Side-chain swaps in a minibinder against a bacterial STAS/SEC14 domain protein

The surface that the binder covers is mostly helical. It has a strip of small and hydrophobic side chains, with lysine and arginine residues alongside. The target is a bacterial STAS/SEC14 domain-containing protein, and the 87-residue binder meets it with two helices and the loop between them. Nothing here is measured: every structure and every effect on binding is a prediction.

Target sequence: MSLNREWRHGEQQAWFEAPDILWARFRGAITLETSVWSCGVYREMADAQRFYLAADITDSHLSPESRRYLVDHAQAGWFLGVVYIGAAMEQKATTKSLMVGAMLSGGMRLDTAYVDSAEEARAWIARHREAAARTG

Starting binder sequence: MNKIKKILVKKKFKKIIEKVLDFIDEVMDSPPDLSGINKKKLIELFEALDELLEVGKDPENPEELEEAIENAEKILEEAQEEFEEDE

Computed backbone of the complex, before any changes:
């Protein structure tokens, strides 16, 4: 069975790009239902492989219950790294707190970047892959 | 007058968010051994940040926002003190 290449939940979308990038596009209010959905997508991907998450969060807002759900249910070990695209200051605050929560729960570091475009996300991921290959 | 207070509170709101971001960056830049970090205080800070951002969605309520700012500042100071002690 090949992986599902695209997932959709309302205005939210995720799609897989071989070999190891999951793209996600979040818009508007990110509710608890959306976070449950997104964890389902991440878990499905993680069943096959660890992956980079490149999440476009432009004009999106994570609710407190959604942040708590993600901290409690997303596993840092699923990801090779996480790149947020289009974060404003307030979104950086909530996503950085989410990333710290995930690292504390997993007892491991989770490399994170903030960029302004998909092209910058690809560049960061490419550098991260090269660094990981040298150490591994 | 009400408009002036709203402007001042919005400036305080942005400043506390920047301070919280700076602190979280310090935590993220810490050595891989996270066992010494006070998880309870960090959780309290993240909950205060959630409340601050929720109250900040309605800029017409400066009294509630100012209270949320003061609470976040208190918890941030406590978190910073405990983080410094672990260093």
């Amino acid at each position: 069975m090949s992986l599902n290449r695209e997932w959709r939940h309302g205005e939210q979308q995720a799609w897989f790009e071989a070999p190891d990038i999951l793209w996600a596009r979040f818009r508007g209010a990110i509710t608890l239902e959306t976070s449950v959905w997104s964890c389902g997508v991440y878990r499905e991907m993680a069943d096959a492989q660890r992956f980079y998450l490149a999440a476009d969060i432009t004009d999106s807002h994570l609710s407190p219950e959604s942040r708590r759900y993600l901290v409690d249910h997303a596993q840092a070990g699923w990801f090779l790294g996480v790149v947020y695209i289009g974060a404003a200051m307030e979104q950086k605050a909530t996503t950085k707190s989410l990333m710290v929560g995930a690292m504390l729960s997993g007892g491991m570091r989770l490399d994170t970047a903030y960029v302004d475009s998909a092209e910058e996300a690809r560049a960061w991921i490419a550098r991260h892959r090269e660094a990981a290959a040298r150490t591994g | 007058m009400n408009k002036i207070k709203k402007i001042l509170v919005k400036k305080k709101f942005k400043k506390i968010i920047e301070k919280v971001l700076d602190f979280i960056d310090e935590v993220m830049d810490s050595p891989p051994d996270l066992s010494g970090i006070n998880k309870k205080k960090l959780i309290e800070l993240f909950e205060a940040l959630d409340e601050l951002l929720e109250v900040g969605k309605d800029p017409e309520n400066p009294e509630e926002l100012e209270e949320a700012i003061e609470n976040a500042e208190k918890i941030l100071e406590e978190a910073q003190e405990e983080f410094e002690e672990d260093e």

The binder's first helix runs along target M89, A93, K96 and V100, while its second also reaches target P64, R67 and R68. Each mutant is compared with the parent sequence, meaning the best design so far. Swaps always refer to binder residues.

The first mutant is F46L, in the second helix, where the phenylalanine rests against target S97 and V100. In the computational screen, it is predicted to weaken binding greatly. No reliable complex emerges. Leucine is smaller than the ring and may leave a gap among these particular neighbours.

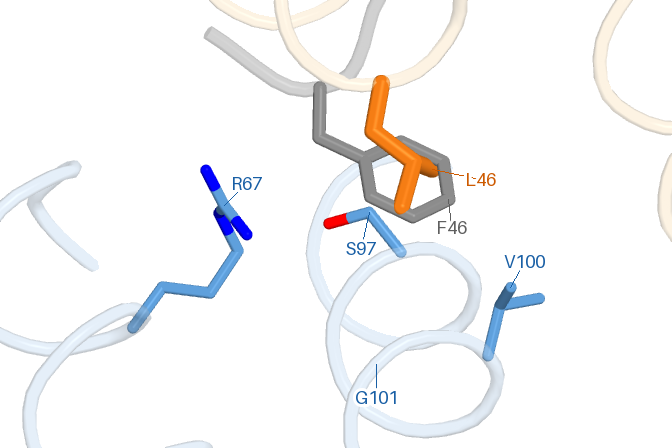
F46L beside target R67, S97, V100 and G101, with the old side chain gray, the new one orange and target residues blue. In every panel, a dashed line is a polar contact in that particular model; the discussion ignores those that don't recur across predictions.

E54I replaces a second-helix glutamate that lies against target P64. Scoring places it about level with the parent sequence in predicted binding. Isoleucine touches the same proline, so the contact apparently needs no charge. The glutamate stays.

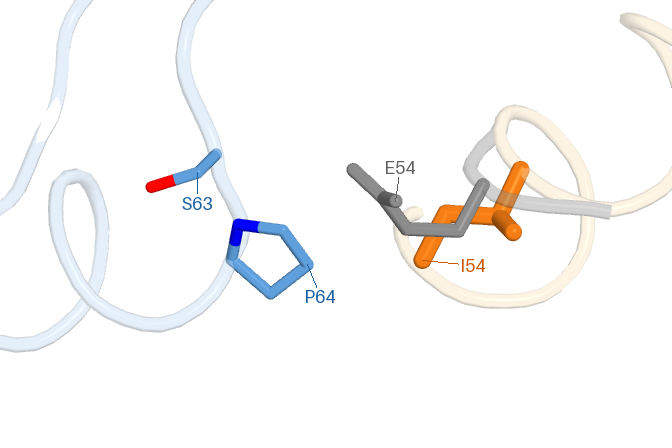
E54I with target S63 and P64.

F46W puts a larger ring in place of the phenylalanine on target S97 and V100. Once it is introduced, the binder is expected to hold far more weakly. Its placement becomes uncertain, perhaps because tryptophan is too bulky to sit between the helices.

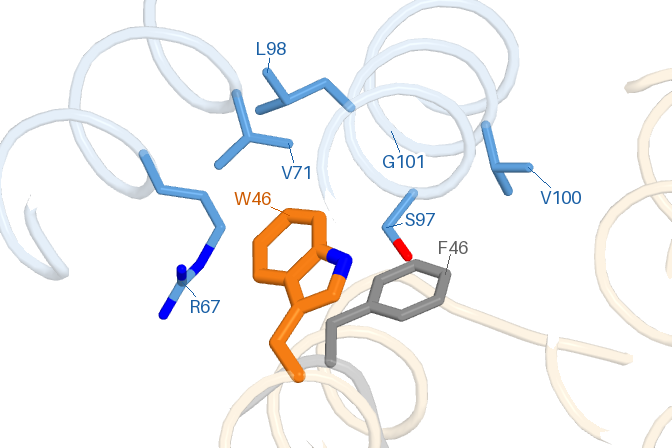
F46W among target R67, V71, S97, L98, V100 and G101.

I17M/E18G changes adjacent first-helix residues: I17 presses on target M89, and E18 only grazes it. The pair is predicted to weaken binding sharply, and the model finds no dependable arrangement. Methionine is more flexible than isoleucine and glycine tends to destabilize helices, so either could be responsible.

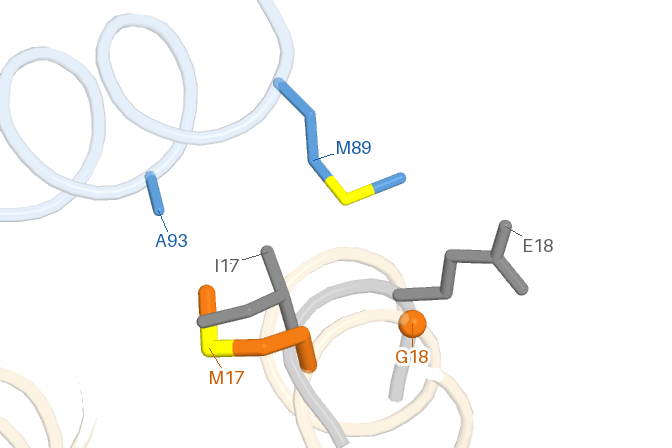
I17M/E18G near target M89 and A93.

I17Q/E47Q alters the isoleucine on target M89 and a second-helix glutamate that forms salt bridges with target R67 and R68. This mutant ranks far below the parent sequence in predicted binding, with no trustworthy pose. It makes a hydrophobic contact polar and removes a complementary charge, and the two costs cannot be separated.

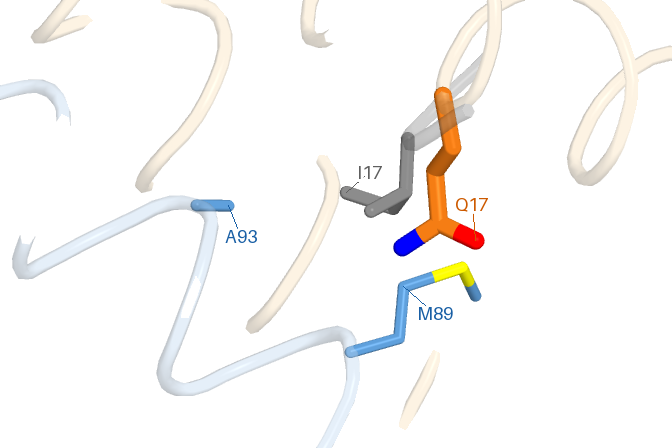
The I17Q swap with target M89 and A93.

L49Y/D50M falls in the second helix, where L49 sits on target A93, and D50 touches P64 and pairs with R67. With both swaps, the binder becomes much weaker in the prediction. It has no settled position on the target. Tyrosine may crowd the alanine, and methionine cannot form the salt bridge.

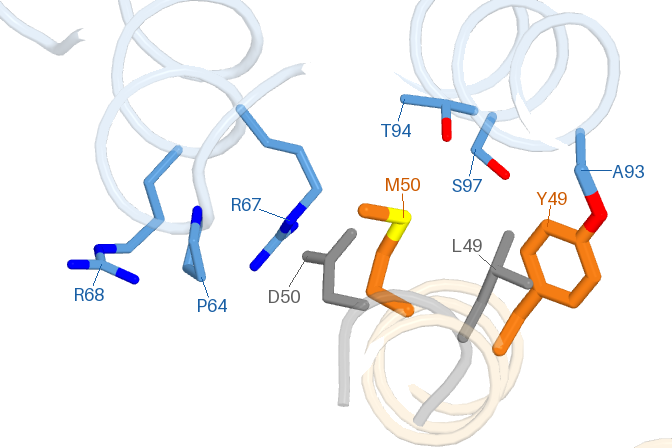
L49Y/D50M facing target P64, R67, R68, A93, T94 and S97.

I24P replaces a first-helix isoleucine lying against target K96 and S97. The screen predicts a large loss of binding and yields no credible complex. Proline lacks the backbone NH that a helix needs, so it probably distorts this one at the interface.

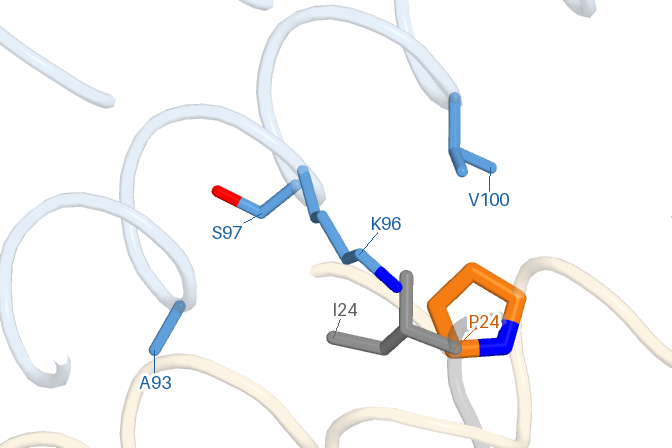
I24P next to target A93, K96, S97 and V100.

V27A/M28E changes the end of the first helix. V27 touches target V100, while M28 covers K96, V100 and M103 and makes a backbone hydrogen bond to R109. Predicted binding falls far below that of the parent sequence, and the pose is unresolved. Both swaps strip hydrophobic surface from this patch, and either may explain the loss.

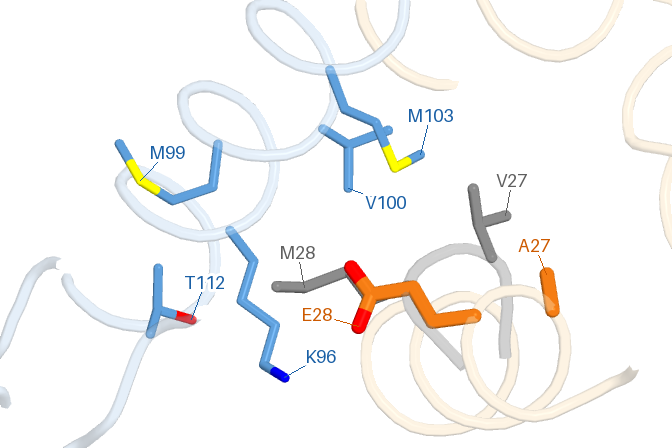
V27A/M28E with target K96, M99, V100, M103 and T112.

D25L replaces the first-helix aspartate that leans on target K96 and forms a salt bridge with it. Once leucine is introduced, the binder is expected to be much weaker. No convincing complex forms, which suggests that the lysine needs its charged partner.

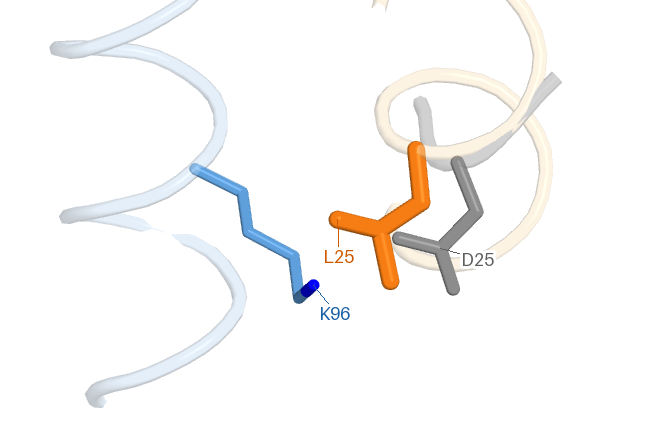
D25L, laid onto the earlier design's pose, beside target K96.

L49A shortens the leucine that rests on target A93. It is predicted to weaken binding severely, leaving the binder without a reliable placement. Alanine may be too small to fill the space opposite another alanine, or to support the binder's own helix packing.

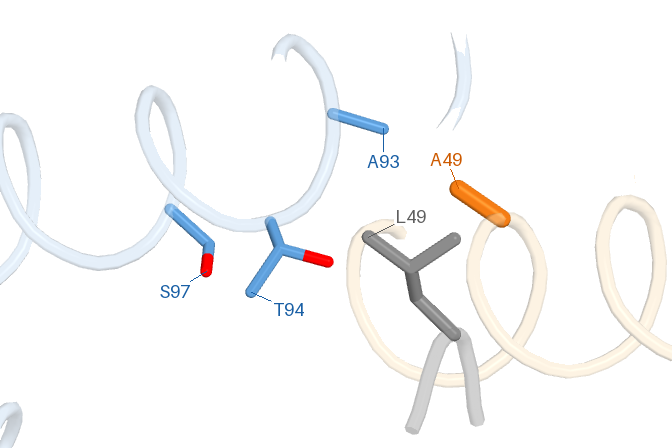
L49A opposite target A93, T94 and S97.

F46V puts a short, branched side chain in place of the ring on target S97 and V100. Scoring puts its predicted binding far below the parent sequence, again without a dependable pose. Valine probably leaves a cavity, and it suits helices poorly.

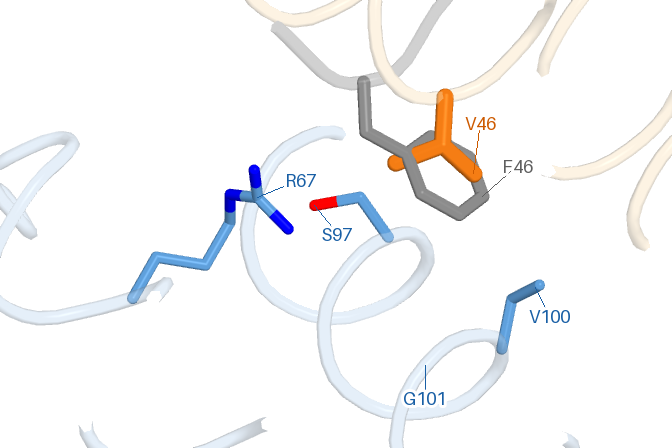
F46V near target R67, S97, V100 and G101.

K57R changes a second-helix lysine that has no consistent target contact. With arginine here, the binder is predicted to become much tighter. R57 lies against H61 in a target loop, although binder V27 loses touch with V100. The longer side chain and its flat guanidinium group plausibly suit the histidine ring and extend the interface. This mutant becomes the parent sequence.

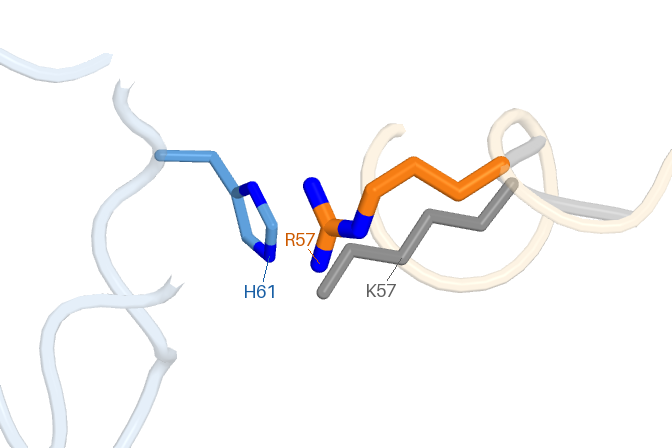
K57R with target H61.

E18M replaces a glutamate that, in this parent sequence, lies against target M89. The screen predicts weaker binding. Methionine keeps the same contact, so the contacts do not explain the decline, and E18 is retained.

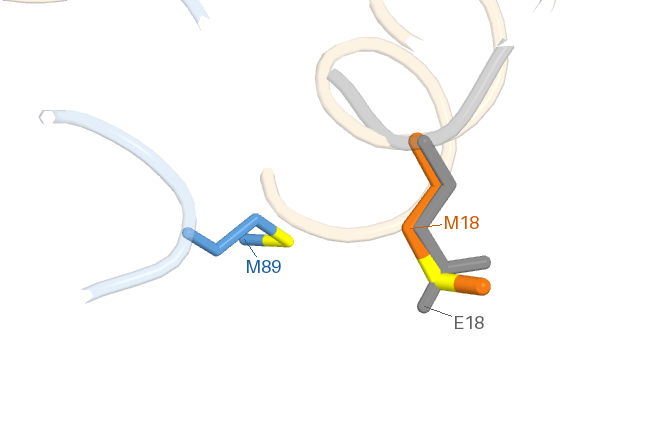
E18M beside target M89.

I24Q puts a polar amide in place of the isoleucine on target K96 and S97. It ranks above the parent sequence in predicted binding. Q24 hydrogen-bonds to S97 and to the backbone of A93, touching both A93 and K96, and binder V27 regains V100. Glutamine probably satisfies polar groups that isoleucine only covers, while keeping the helix intact. It joins K57R in the parent sequence.

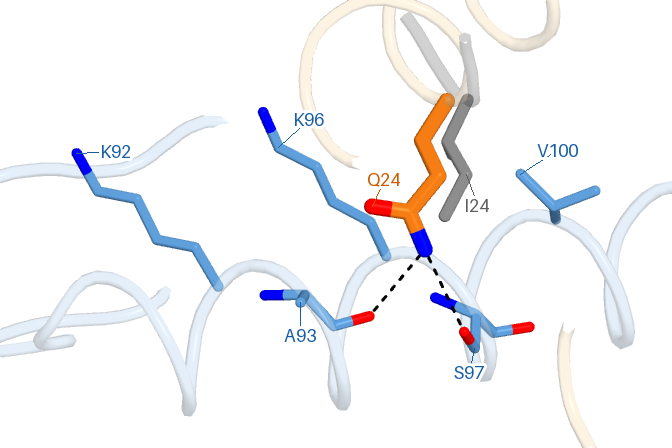
I24Q among target K92, A93, K96, S97 and V100.

L21M changes a first-helix leucine that spans target K92, A93 and K96. The binder is expected to become neither tighter nor weaker to any clear degree. Methionine reaches the same residues, though binder Q24 no longer packs against A93 and V27 slips off V100. Either hydrophobic side chain seems adequate, and leucine stays.

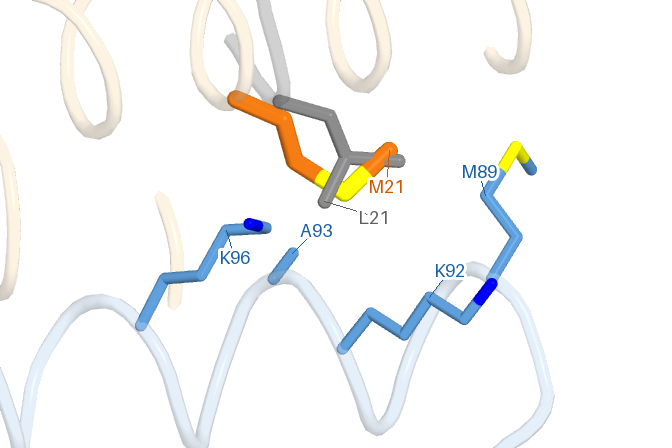
L21M with target M89, K92, A93 and K96.

F46L/L49I changes the phenylalanine on target S97 and V100 together with the leucine on A93. The pair is predicted to strengthen binding. L46 keeps both contacts, while I49 only brushes A93 and S97. Binder L42 now reaches target L104 and L53 reaches T94, whereas K14 leaves M89 and Q24 loses its packing against A93. The second helix may be seating itself differently. F46L alone fares badly in the starting design, but this mutant also carries L49I, K57R and I24Q, so what makes leucine acceptable is unclear. Both swaps enter the parent sequence.

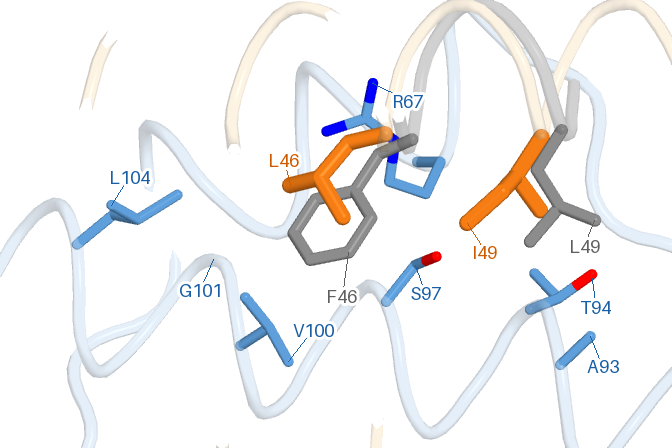
F46L/L49I facing target R67, A93, T94, S97, V100, G101 and L104.

D25W replaces the aspartate paired with target K96. Scoring places its predicted binding far below the parent sequence. Tryptophan lies against the lysine but cannot form a salt bridge. Together with D25L, this suggests that hydrophobic contact is no substitute for the charge.

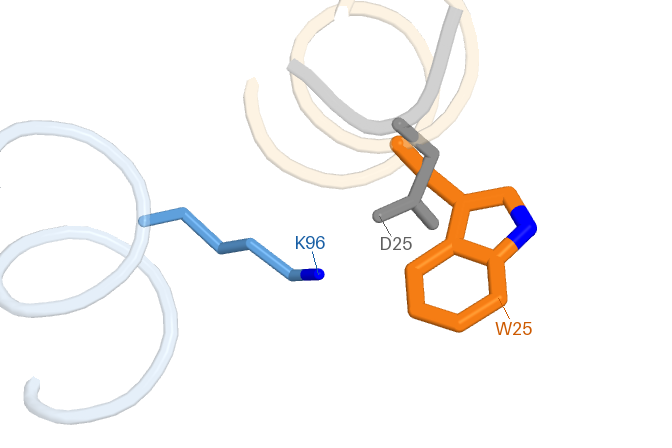
D25W beside target K96.

D50E lengthens the aspartate that touches target P64 and pairs with R67. Once it is introduced, the binder becomes far weaker in the model. E50 still pairs with R67 and now lies against it, but leaves P64. Binder E47 loses its bridge to R67, L53 loses T94, and E54 loses P64. The extra methylene apparently disturbs the surrounding contacts even though the charge is preserved.

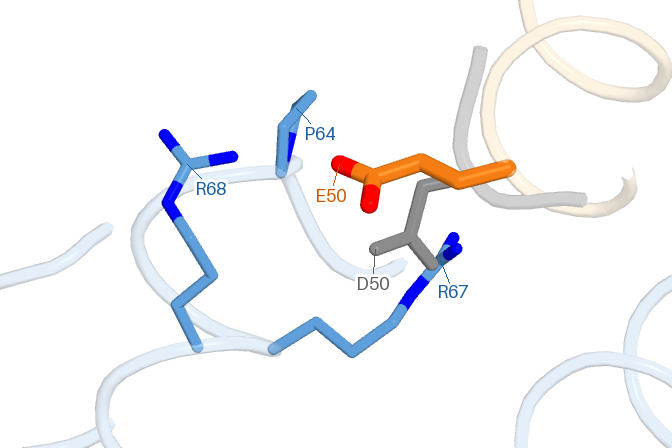
D50E with target P64, R67 and R68.

N38A changes a residue in the connecting loop that makes no lasting contact with the target. It is predicted to leave binding about unchanged. Alanine makes no steady contact either, and binder L34 loses target M103 and L104 at no evident cost. The swap is not kept.

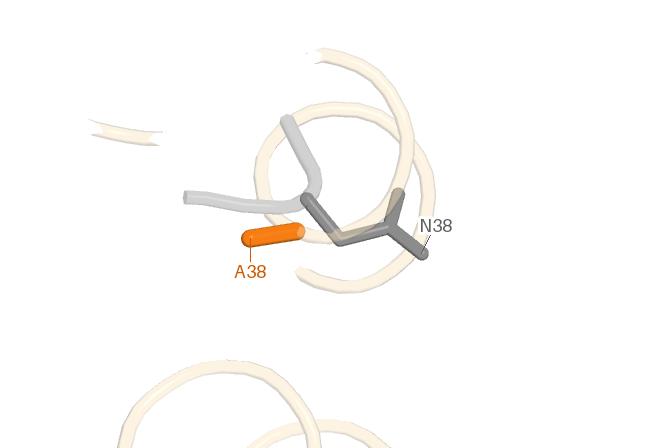
N38A, with no target residue close enough to be drawn.

The best design overall carries I24Q/F46L/L49I/K57R. It is predicted to bind far better than the start, and its interface is modelled with confidence. In this complex, R57 also hydrogen-bonds to target H61.

Final binder sequence: MNKIKKILVKKKFKKIIEKVLDFQDEVMDSPPDLSGINKKKLIELLEAIDELLEVGRDPENPEELEEAIENAEKILEEAQEEFEEDE

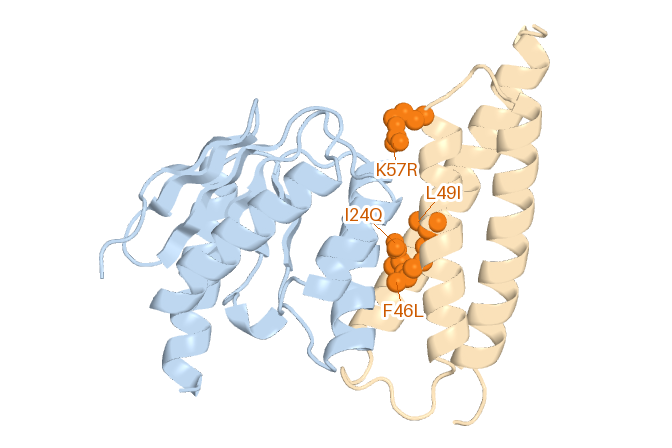
The whole final complex, with the target pale blue, the binder pale orange and the side chains that differ from the start as orange spheres.

The predictions favor a binder that covers the target helix from M89 to L104 with hydrophobic side chains of suitable size. Binder I17 lies on M89, leucine or methionine at 21 spans K92, A93 and K96, and V27 and M28 cover V100 and M99, although 17, 27 and 28 are only tested in double swaps. Positions 46 and 49 are best considered together: leucine with isoleucine is favored once Q24 and R57 are present, while shrinking either position alone, or putting tryptophan at 46, is strongly disfavored in the starting design.

They also favor polar partners placed precisely: glutamine at 24 for target S97 and the A93 backbone, arginine at 57 for H61, aspartate at 25 for K96, and aspartate rather than glutamate at 50 for R67, with binder E47 bridging R67 and R68. Positions 38 and 54 tolerate the swaps tried, while 18 prefers glutamate to methionine. The changes to avoid are proline within the first helix, hydrophobic replacements for D25, and a longer acid at 50.